Researcher: The target is the DUF2730 domain-containing protein from Sapientia aquatica.

Target sequence: MQTGVMLVIGIYTWVIGRYSATAKEVMELQLRILSLEEKIRHLPDINVVQELAGDMKSMQSQLQALRDSITPLTRSVDRVNDYLLNHK

Starting minibinder: SIPLPKEIVDLHQQAINDAMAILANPPSPDEAKKKLRKIIRTSLEKVADKLEAAGDDDDDDEMAAVAAKIKKHLQ

Modelled complex:
């Protein structure tokens, strides 16, 4: 009984910690995109266009990785919340 | 709460995809600049609004600070 409660608390704490880390990564992404908007002002310089294409490809990859991280975390939180509320 | 990071990622994902489509088949440099800026600024405005609303509701100073920084940049 007490062991099961400690395991649920431990899992919930770990999931919440992972969400906090992911939220920080999302915040950093927002700052990168803000910087990207500033960089667009310097078009039509061809060097800026090449940098933008590279930056956007990098951000596309980062966005996909964040997407892949968030979906499992949302499912894990839902499962833990359902367990804590005894809904299945 | 939990949906907010996904909403933000989805908004930026759509904007970056649209911007990459522009760069893959670019119009004139001046038109590309206008379209790219509009795409990115629109996404940033929506994200700033969501962060501001979430920060007010949750008293999350970090979210509100990022939202204010974005809105100041867009002025």
């Amino acid at each position: 009984m007490q062991t099961g409660v400690m395991l649920v608390i431990g899992i919930y704490t770990w999931v919440i910690g992972r969400y906090s880390a992911t939220a920080k990564e999302v915040m950093e992404l927002q700052l990168r995109i803000l910087s990207l908007e500033e960089k667009i002002r310097h078009l039509p310089d061809i060097n800026v266009v090449q940098e933008l294409a590279g930056d956007m490809k990098s951000m596309q990859s980062q966005l996909q990785a964040l997407r892949d991280s968030i979906t499992p975390l949302t499912r894990s939180v839902d499962r833990v919340n359902d367990y804590l509320l005894n809904h299945k | 709460s939990i949906p907010l990071p996904k909403e933000i990622v989805d908004l930026h994902q759509q904007a970056i995809n649209d911007a990459m489509a522009i760069l893959a088949n670019p119009p004139s440099p001046d038109e590309a600049k206008k379209k790219l800026r509009k795409i990115i600024r629109t996404s940033l405005e929506k994200v700033a609004d969501k962060l501001e609303a979430a920060g007010d509701d949750d008293d999350d100073d970090e979210m509100a600070a990022v939202a204010a920084k974005i809105k100041k940049h867009l002025q």

Every structure and binding outcome here comes from computation rather than experiment.

After L44K, does the binder bind the target more or less avidly?

Modeller: Less avidly, the predictions suggest. Leu44, on the binder's second helix, rests against target Ile33, Leu34 and Glu37. With lysine, no reliable complex emerges, perhaps because charge suits that largely greasy patch poorly.

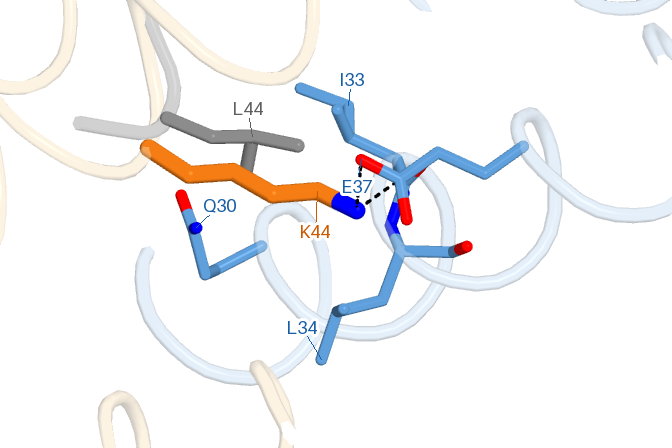
L44K, with the old side chain gray, the new one orange, and target Gln30, Ile33, Leu34 and Glu37 blue. Here and below, any dashes link polar atoms that lie close in one sampled model; the text counts only contacts that most of the models share.

Researcher: True or false: with P5L/V66L, the binder no longer binds as well as the running best.

Modeller: False; it is predicted to bind better. On the first helix, Pro5 only grazes target Val26 and Ile70, whereas leucine lies against Tyr19, Ala23 and Val26. On the third, Leu66 keeps valine's contact with target Met27 and adds Gln30 and Leu31. Both plausibly bury more nonpolar surface, though their effects can't be separated. Both carry forward.

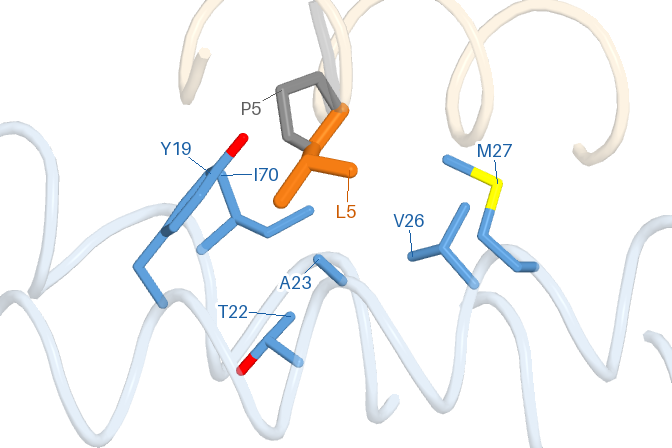
P5L beside target Tyr19, Ala23, Val26 and Ile70.

Researcher: Would you expect V9K to destabilise the complex?

Modeller: Yes, it is likely destabilised severely. The binder's Val9 nestles among target Leu63, Leu66, Arg67 and Ile70. Lysine gives no dependable pose, presumably because it brings positive charge into a hydrophobic site beside an arginine.

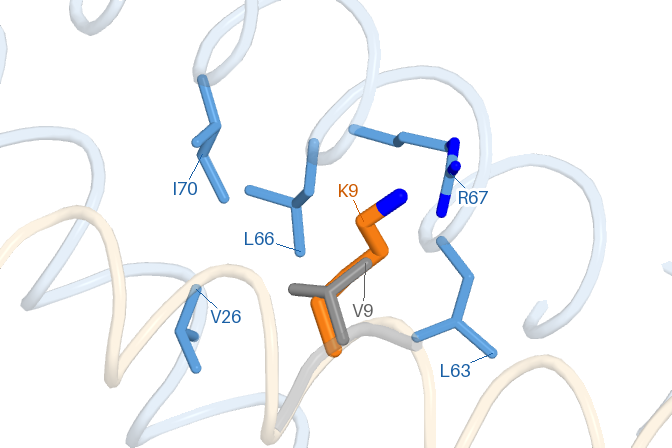
V9K, overlaid on the earlier pose, with target Leu63, Leu66, Arg67 and Ile70.

Researcher: Predict the consequence of L23Q/L36R for target engagement.

Modeller: Probably far weaker engagement. The binder's Leu23 touches target Ala53 and Met56, and its Leu36 meets target Ile40. With both turned polar, the binder's placement becomes uncertain. Either lost hydrophobic contact could be responsible.

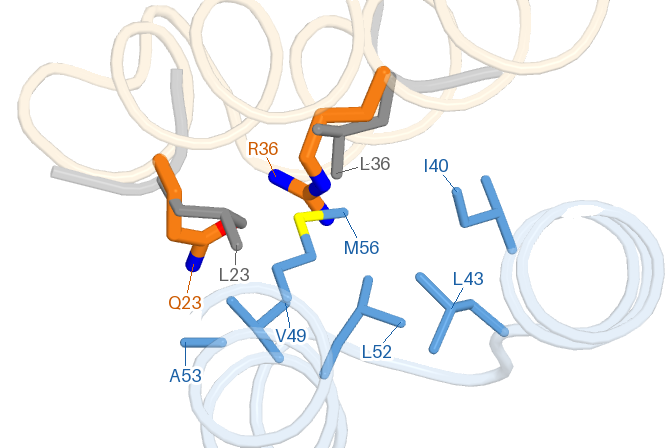
L23Q/L36R, overlaid on the earlier pose, with target Ile40, Ala53 and Met56.

Researcher: Which better describes L36Q alone: a stronger binder than the running best, or a weaker one?

Modeller: A much weaker one, by prediction. The binder adopts a different pose, with Gln36 against target Pro44 instead of Ile40. Leucine may help hold the original arrangement together.

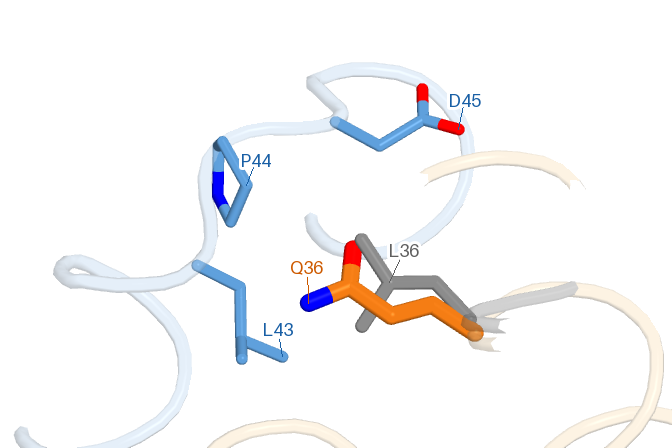
L36Q, with the old binder overlaid on the new pose, near target Leu43, Pro44 and Asp45.

Researcher: If Q13D/L36N were made, would you call the result a stronger or weaker binder?

Modeller: Far weaker, as modelled. The binder's Gln13 touches target Leu63 and hydrogen-bonds to Gln64, while Leu36 meets target Ile40. The variant has no trustworthy pose. Since a polar residue at 36 already fares badly alone, this says little about Asp13.

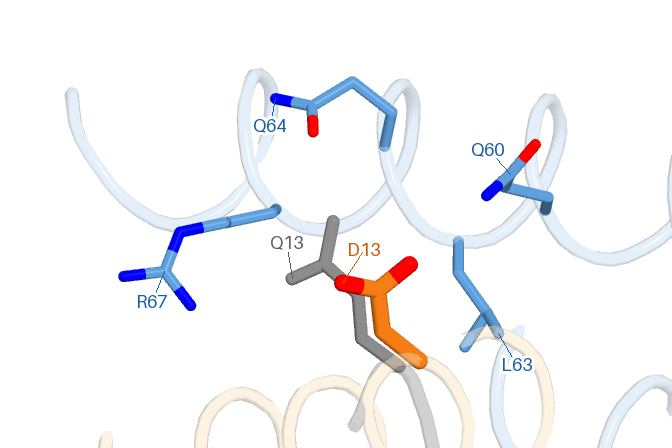
Q13D, overlaid on the earlier pose, with target Gln60, Leu63, Gln64 and Arg67.

Researcher: After L44V, is binding more or less avid?

Modeller: Much less avid, it is predicted, and the docking is unresolved. Valine is hydrophobic but shorter than leucine, so it may fall short of target Ile33, Leu34 and Glu37. Greasiness alone seems insufficient here.

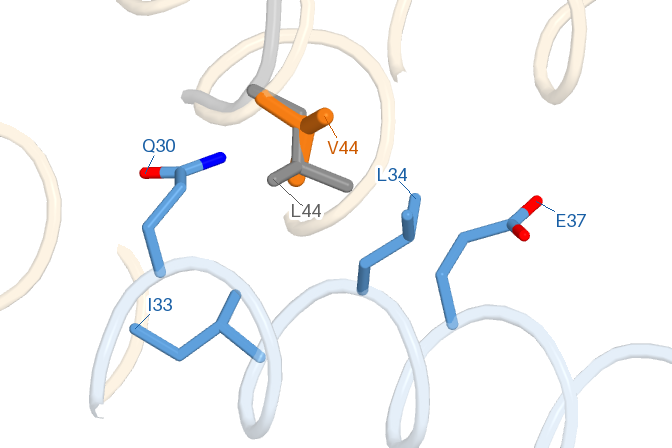
L44V facing target Ile33, Leu34 and Glu37.

Researcher: True or false: with S1D, the binder no longer binds as well as the running best.

Modeller: True, it is expected to bind less well. The binder's first residue hydrogen-bonds through its backbone to target Tyr19 as either serine or aspartate, so the contacts don't explain the drop.

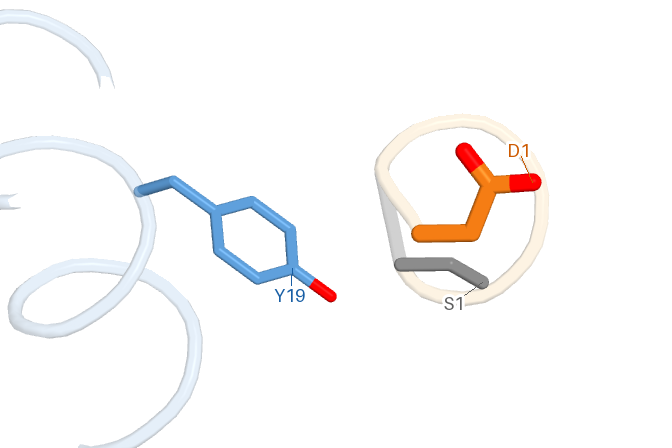
S1D beside target Tyr19.

Researcher: Would you expect H73L to destabilise the complex?

Modeller: Yes, it is likely destabilised. His73, on the binder's third helix, touches target Leu34 and Glu38 and hydrogen-bonds to Glu37. Leucine keeps only Leu34, and binder Leu44 also loses Glu37. This acidic edge seems to prefer a hydrogen-bond donor.

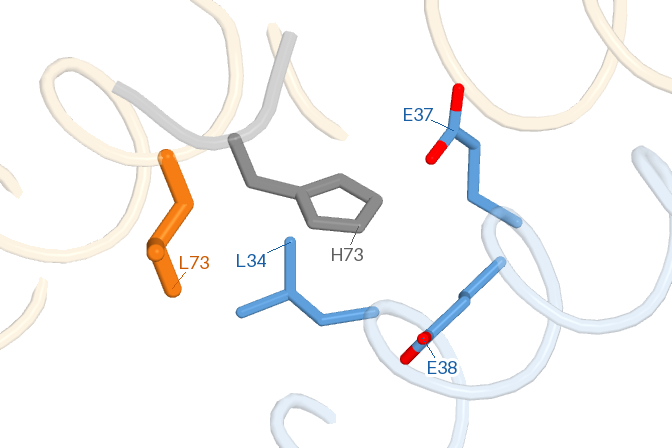
H73L with target Leu34, Glu37 and Glu38.

Researcher: Predict the consequence of V47Y for target engagement.

Modeller: Probably much weaker engagement. Val47, on the binder's second helix, only brushes target Gln30, and tyrosine leaves no convincing pose. The ring may crowd the interface or the binder's own helices.

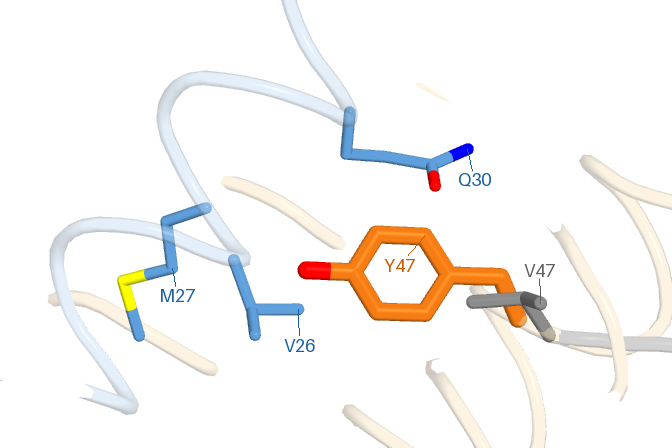
V47Y near target Val26, Met27 and Gln30.

Researcher: Which better describes L44Y: a stronger binder than the running best, or a weaker one?

Modeller: A far weaker one in the predictions, with no settled pose. Tyrosine may be too bulky for leucine's place against target Ile33, Leu34 and Glu37. Alongside lysine and valine, it suggests this site selects for both shape and hydrophobicity.

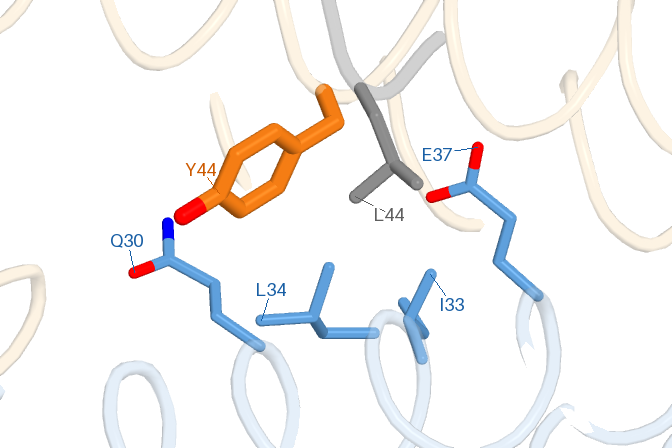
L44Y facing target Ile33, Leu34 and Glu37.

Researcher: If H12V were made, would you call the result stronger or weaker?

Modeller: Weaker, as computed. On the binder's first helix, valine retains His12's contacts with target Ile33 and Leu63 but can neither reach nor hydrogen-bond to Gln30. Binder Gln13 also loses its bond to target Gln64. Those polar links probably matter.

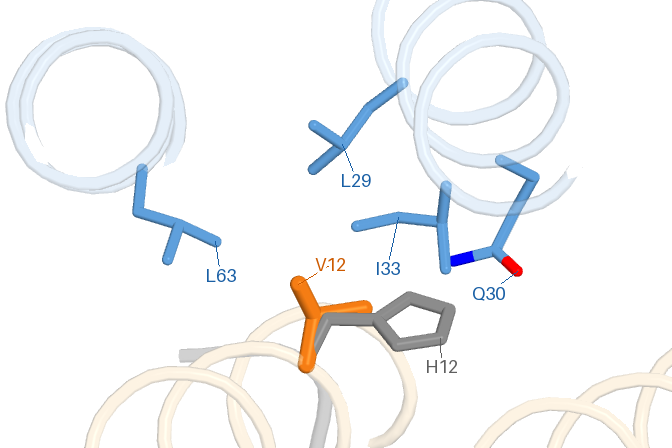
H12V with target Gln30, Ile33 and Leu63.

Researcher: After D30S, does the binder bind more or less avidly?

Modeller: Far more avidly, the model suggests. Asp30, early in the binder's second helix, has no stable target contact, and serine merely grazes target Asp45. But binder Pro29 and Lys33 now reach Asp45, and Pro26 meets target Val49. Removing a negative charge probably eases repulsion and lets this end close in. D30S carries forward.

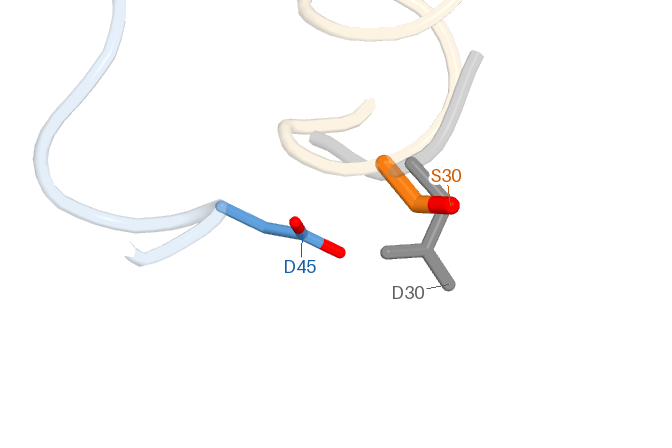
D30S near target Asp45.

Researcher: True or false: with S30G, the binder no longer binds as well as the running best.

Modeller: False; predicted binding is about the same. Glycine also just skims target Asp45, which suggests the gain comes from removing aspartate rather than from serine's hydroxyl. Ser30 stays.

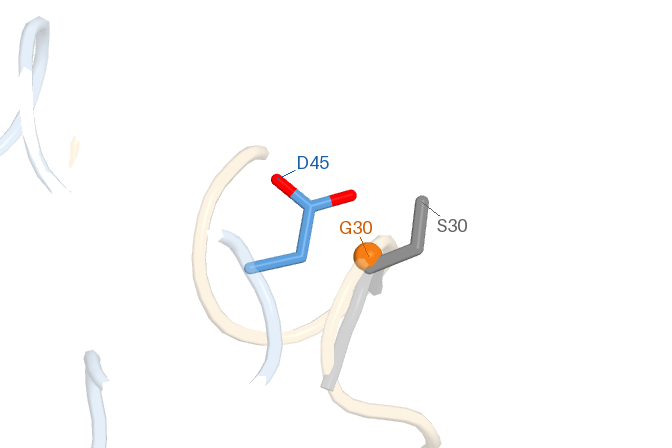
S30G near target Asp45.

Researcher: Would you expect K33R to destabilise the complex?

Modeller: Yes, it is likely destabilised. The binder's Lys33 lies along target Ile40, Arg41 and Val48, hydrogen-bonds to the Arg41 and Leu43 backbone, and forms a salt bridge with Asp45. Arginine touches Ile40 and Leu43, but bonds to the Ile40 backbone instead and loses the bridge. Lysine's compact tip apparently fits better.

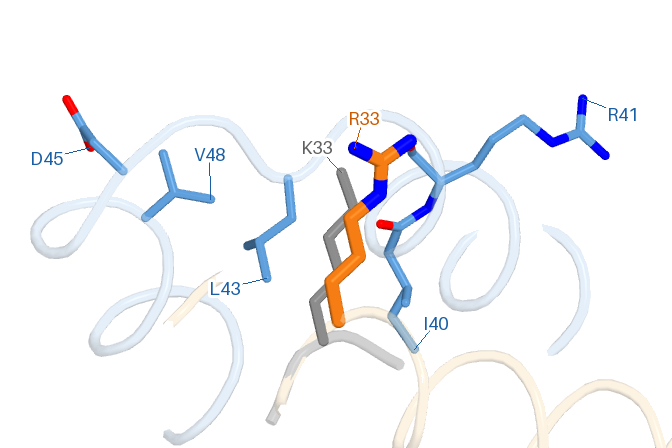
K33R with target Ile40, Arg41, Leu43, Asp45 and Val48.

Researcher: Predict the consequence of L36F for target engagement.

Modeller: Probably far weaker engagement. The binder's Leu36 now lightly touches target Ile40, Val48, Leu52 and Met56. Phenylalanine presses on Ile40, while binder Leu23 loses target Met56 and Ile16 loses Met59. The ring may displace the first helix, so size seems to count here as well as polarity.

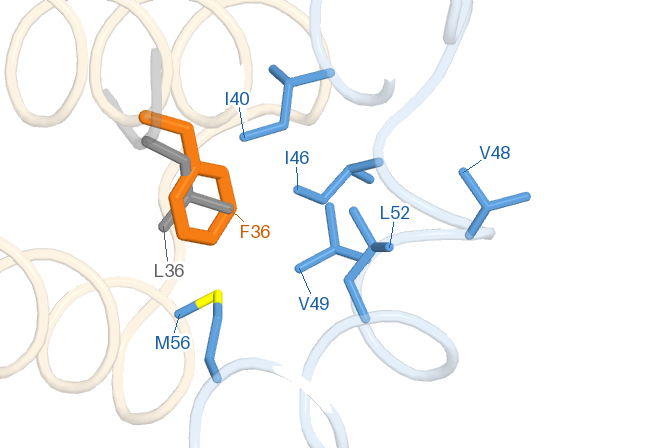
L36F with target Ile40, Val48, Leu52 and Met56.

Researcher: Which better describes L5Q/L23F: a stronger binder than the running best, or a weaker one?

Modeller: A much weaker one, by prediction. Binder Gln5 keeps target Tyr19, Ala23 and Val26 and adds Thr22; Phe23 keeps Val49, Leu52 and Met56 and adds Ala53. Those contacts don't explain the loss. An amide on a greasy surface or an oversized ring could be responsible, but neither is isolated.

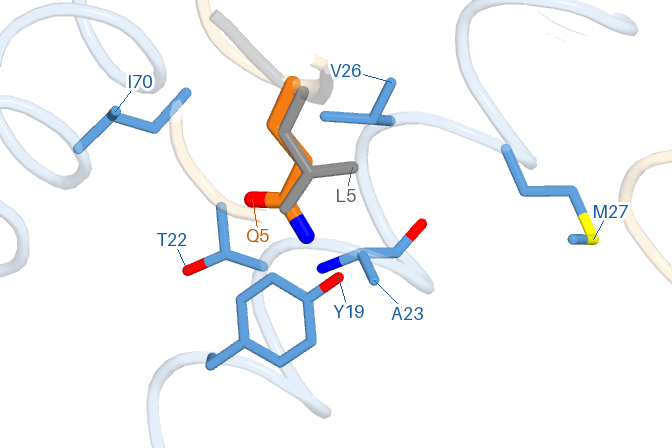
L5Q beside target Tyr19, Thr22, Ala23 and Val26.

Researcher: If I70T were made, would you call the result stronger or weaker?

Modeller: Stronger, as modelled. Ile70, on the binder's third helix, rests against target Gln30 and Leu34. Threonine keeps Leu34 and hydrogen-bonds to Gln30, which binder Val47 and Leu51 now also touch. Giving that amide a polar partner plausibly helps. I70T carries forward.

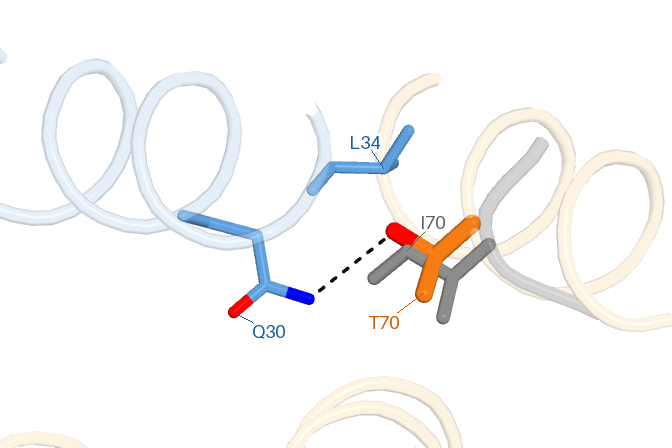
I70T with target Gln30 and Leu34.

Researcher: After K33V, is binding more or less avid?

Modeller: Less avid, it is predicted. Valine only grazes target Ile40, giving up lysine's backbone hydrogen bonds and its salt bridge to Asp45. Binder Pro26 and Pro29 also lose target Val49 and Asp45, suggesting that Lys33 anchors this end.

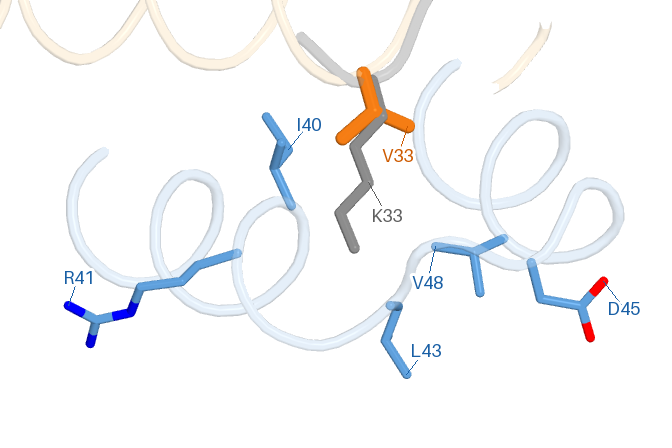
K33V with target Ile40, Arg41, Leu43 and Asp45.

Researcher: Which design comes out best overall?

Modeller: The one carrying P5L/D30S/V66L/I70T, predicted to bind far better than the start, with a confidently modelled interface.

Final sequence: SIPLLKEIVDLHQQAINDAMAILANPPSPSEAKKKLRKIIRTSLEKVADKLEAAGDDDDDDEMAALAAKTKKHLQ

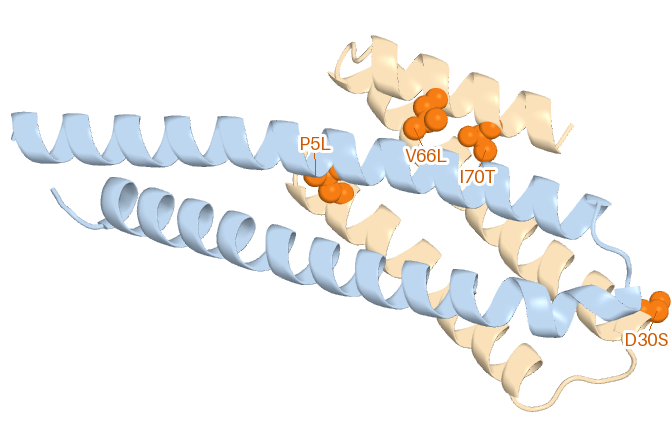
The final complex, with the target pale blue, the binder pale orange, and side chains that differ from the start as orange spheres.

Researcher: What does this target want from a binder?

Modeller: The predictions favor well-fitted aliphatic side chains along its helices: binder Val9 against target Leu66 and Ile70, Leu44 against Ile33 and Leu34, and leucine at binder position 36. Leucines at 5, 23 and 66 also cover hydrophobic surface, though they are only tested in paired mutations. Binder Ile16 and Met20 cover target Met56, while Asp10 pairs with target Arg67 and Arg37 and Arg41 with Glu37, all untested.

Polar spots favor matched partners: binder His12 and Thr70 for target Gln30, His73 for Glu37, and Lys33 for Asp45 and the nearby backbone. Binder position 30 does well small and uncharged.

The predictions disfavor lysine at binder positions 9 and 44, aspartate at 1 and 30, aromatic rings at 36, 44 and 47, a shorter residue at 44, a polar one at 36, and trading those hydrogen bonds for purely hydrophobic contact.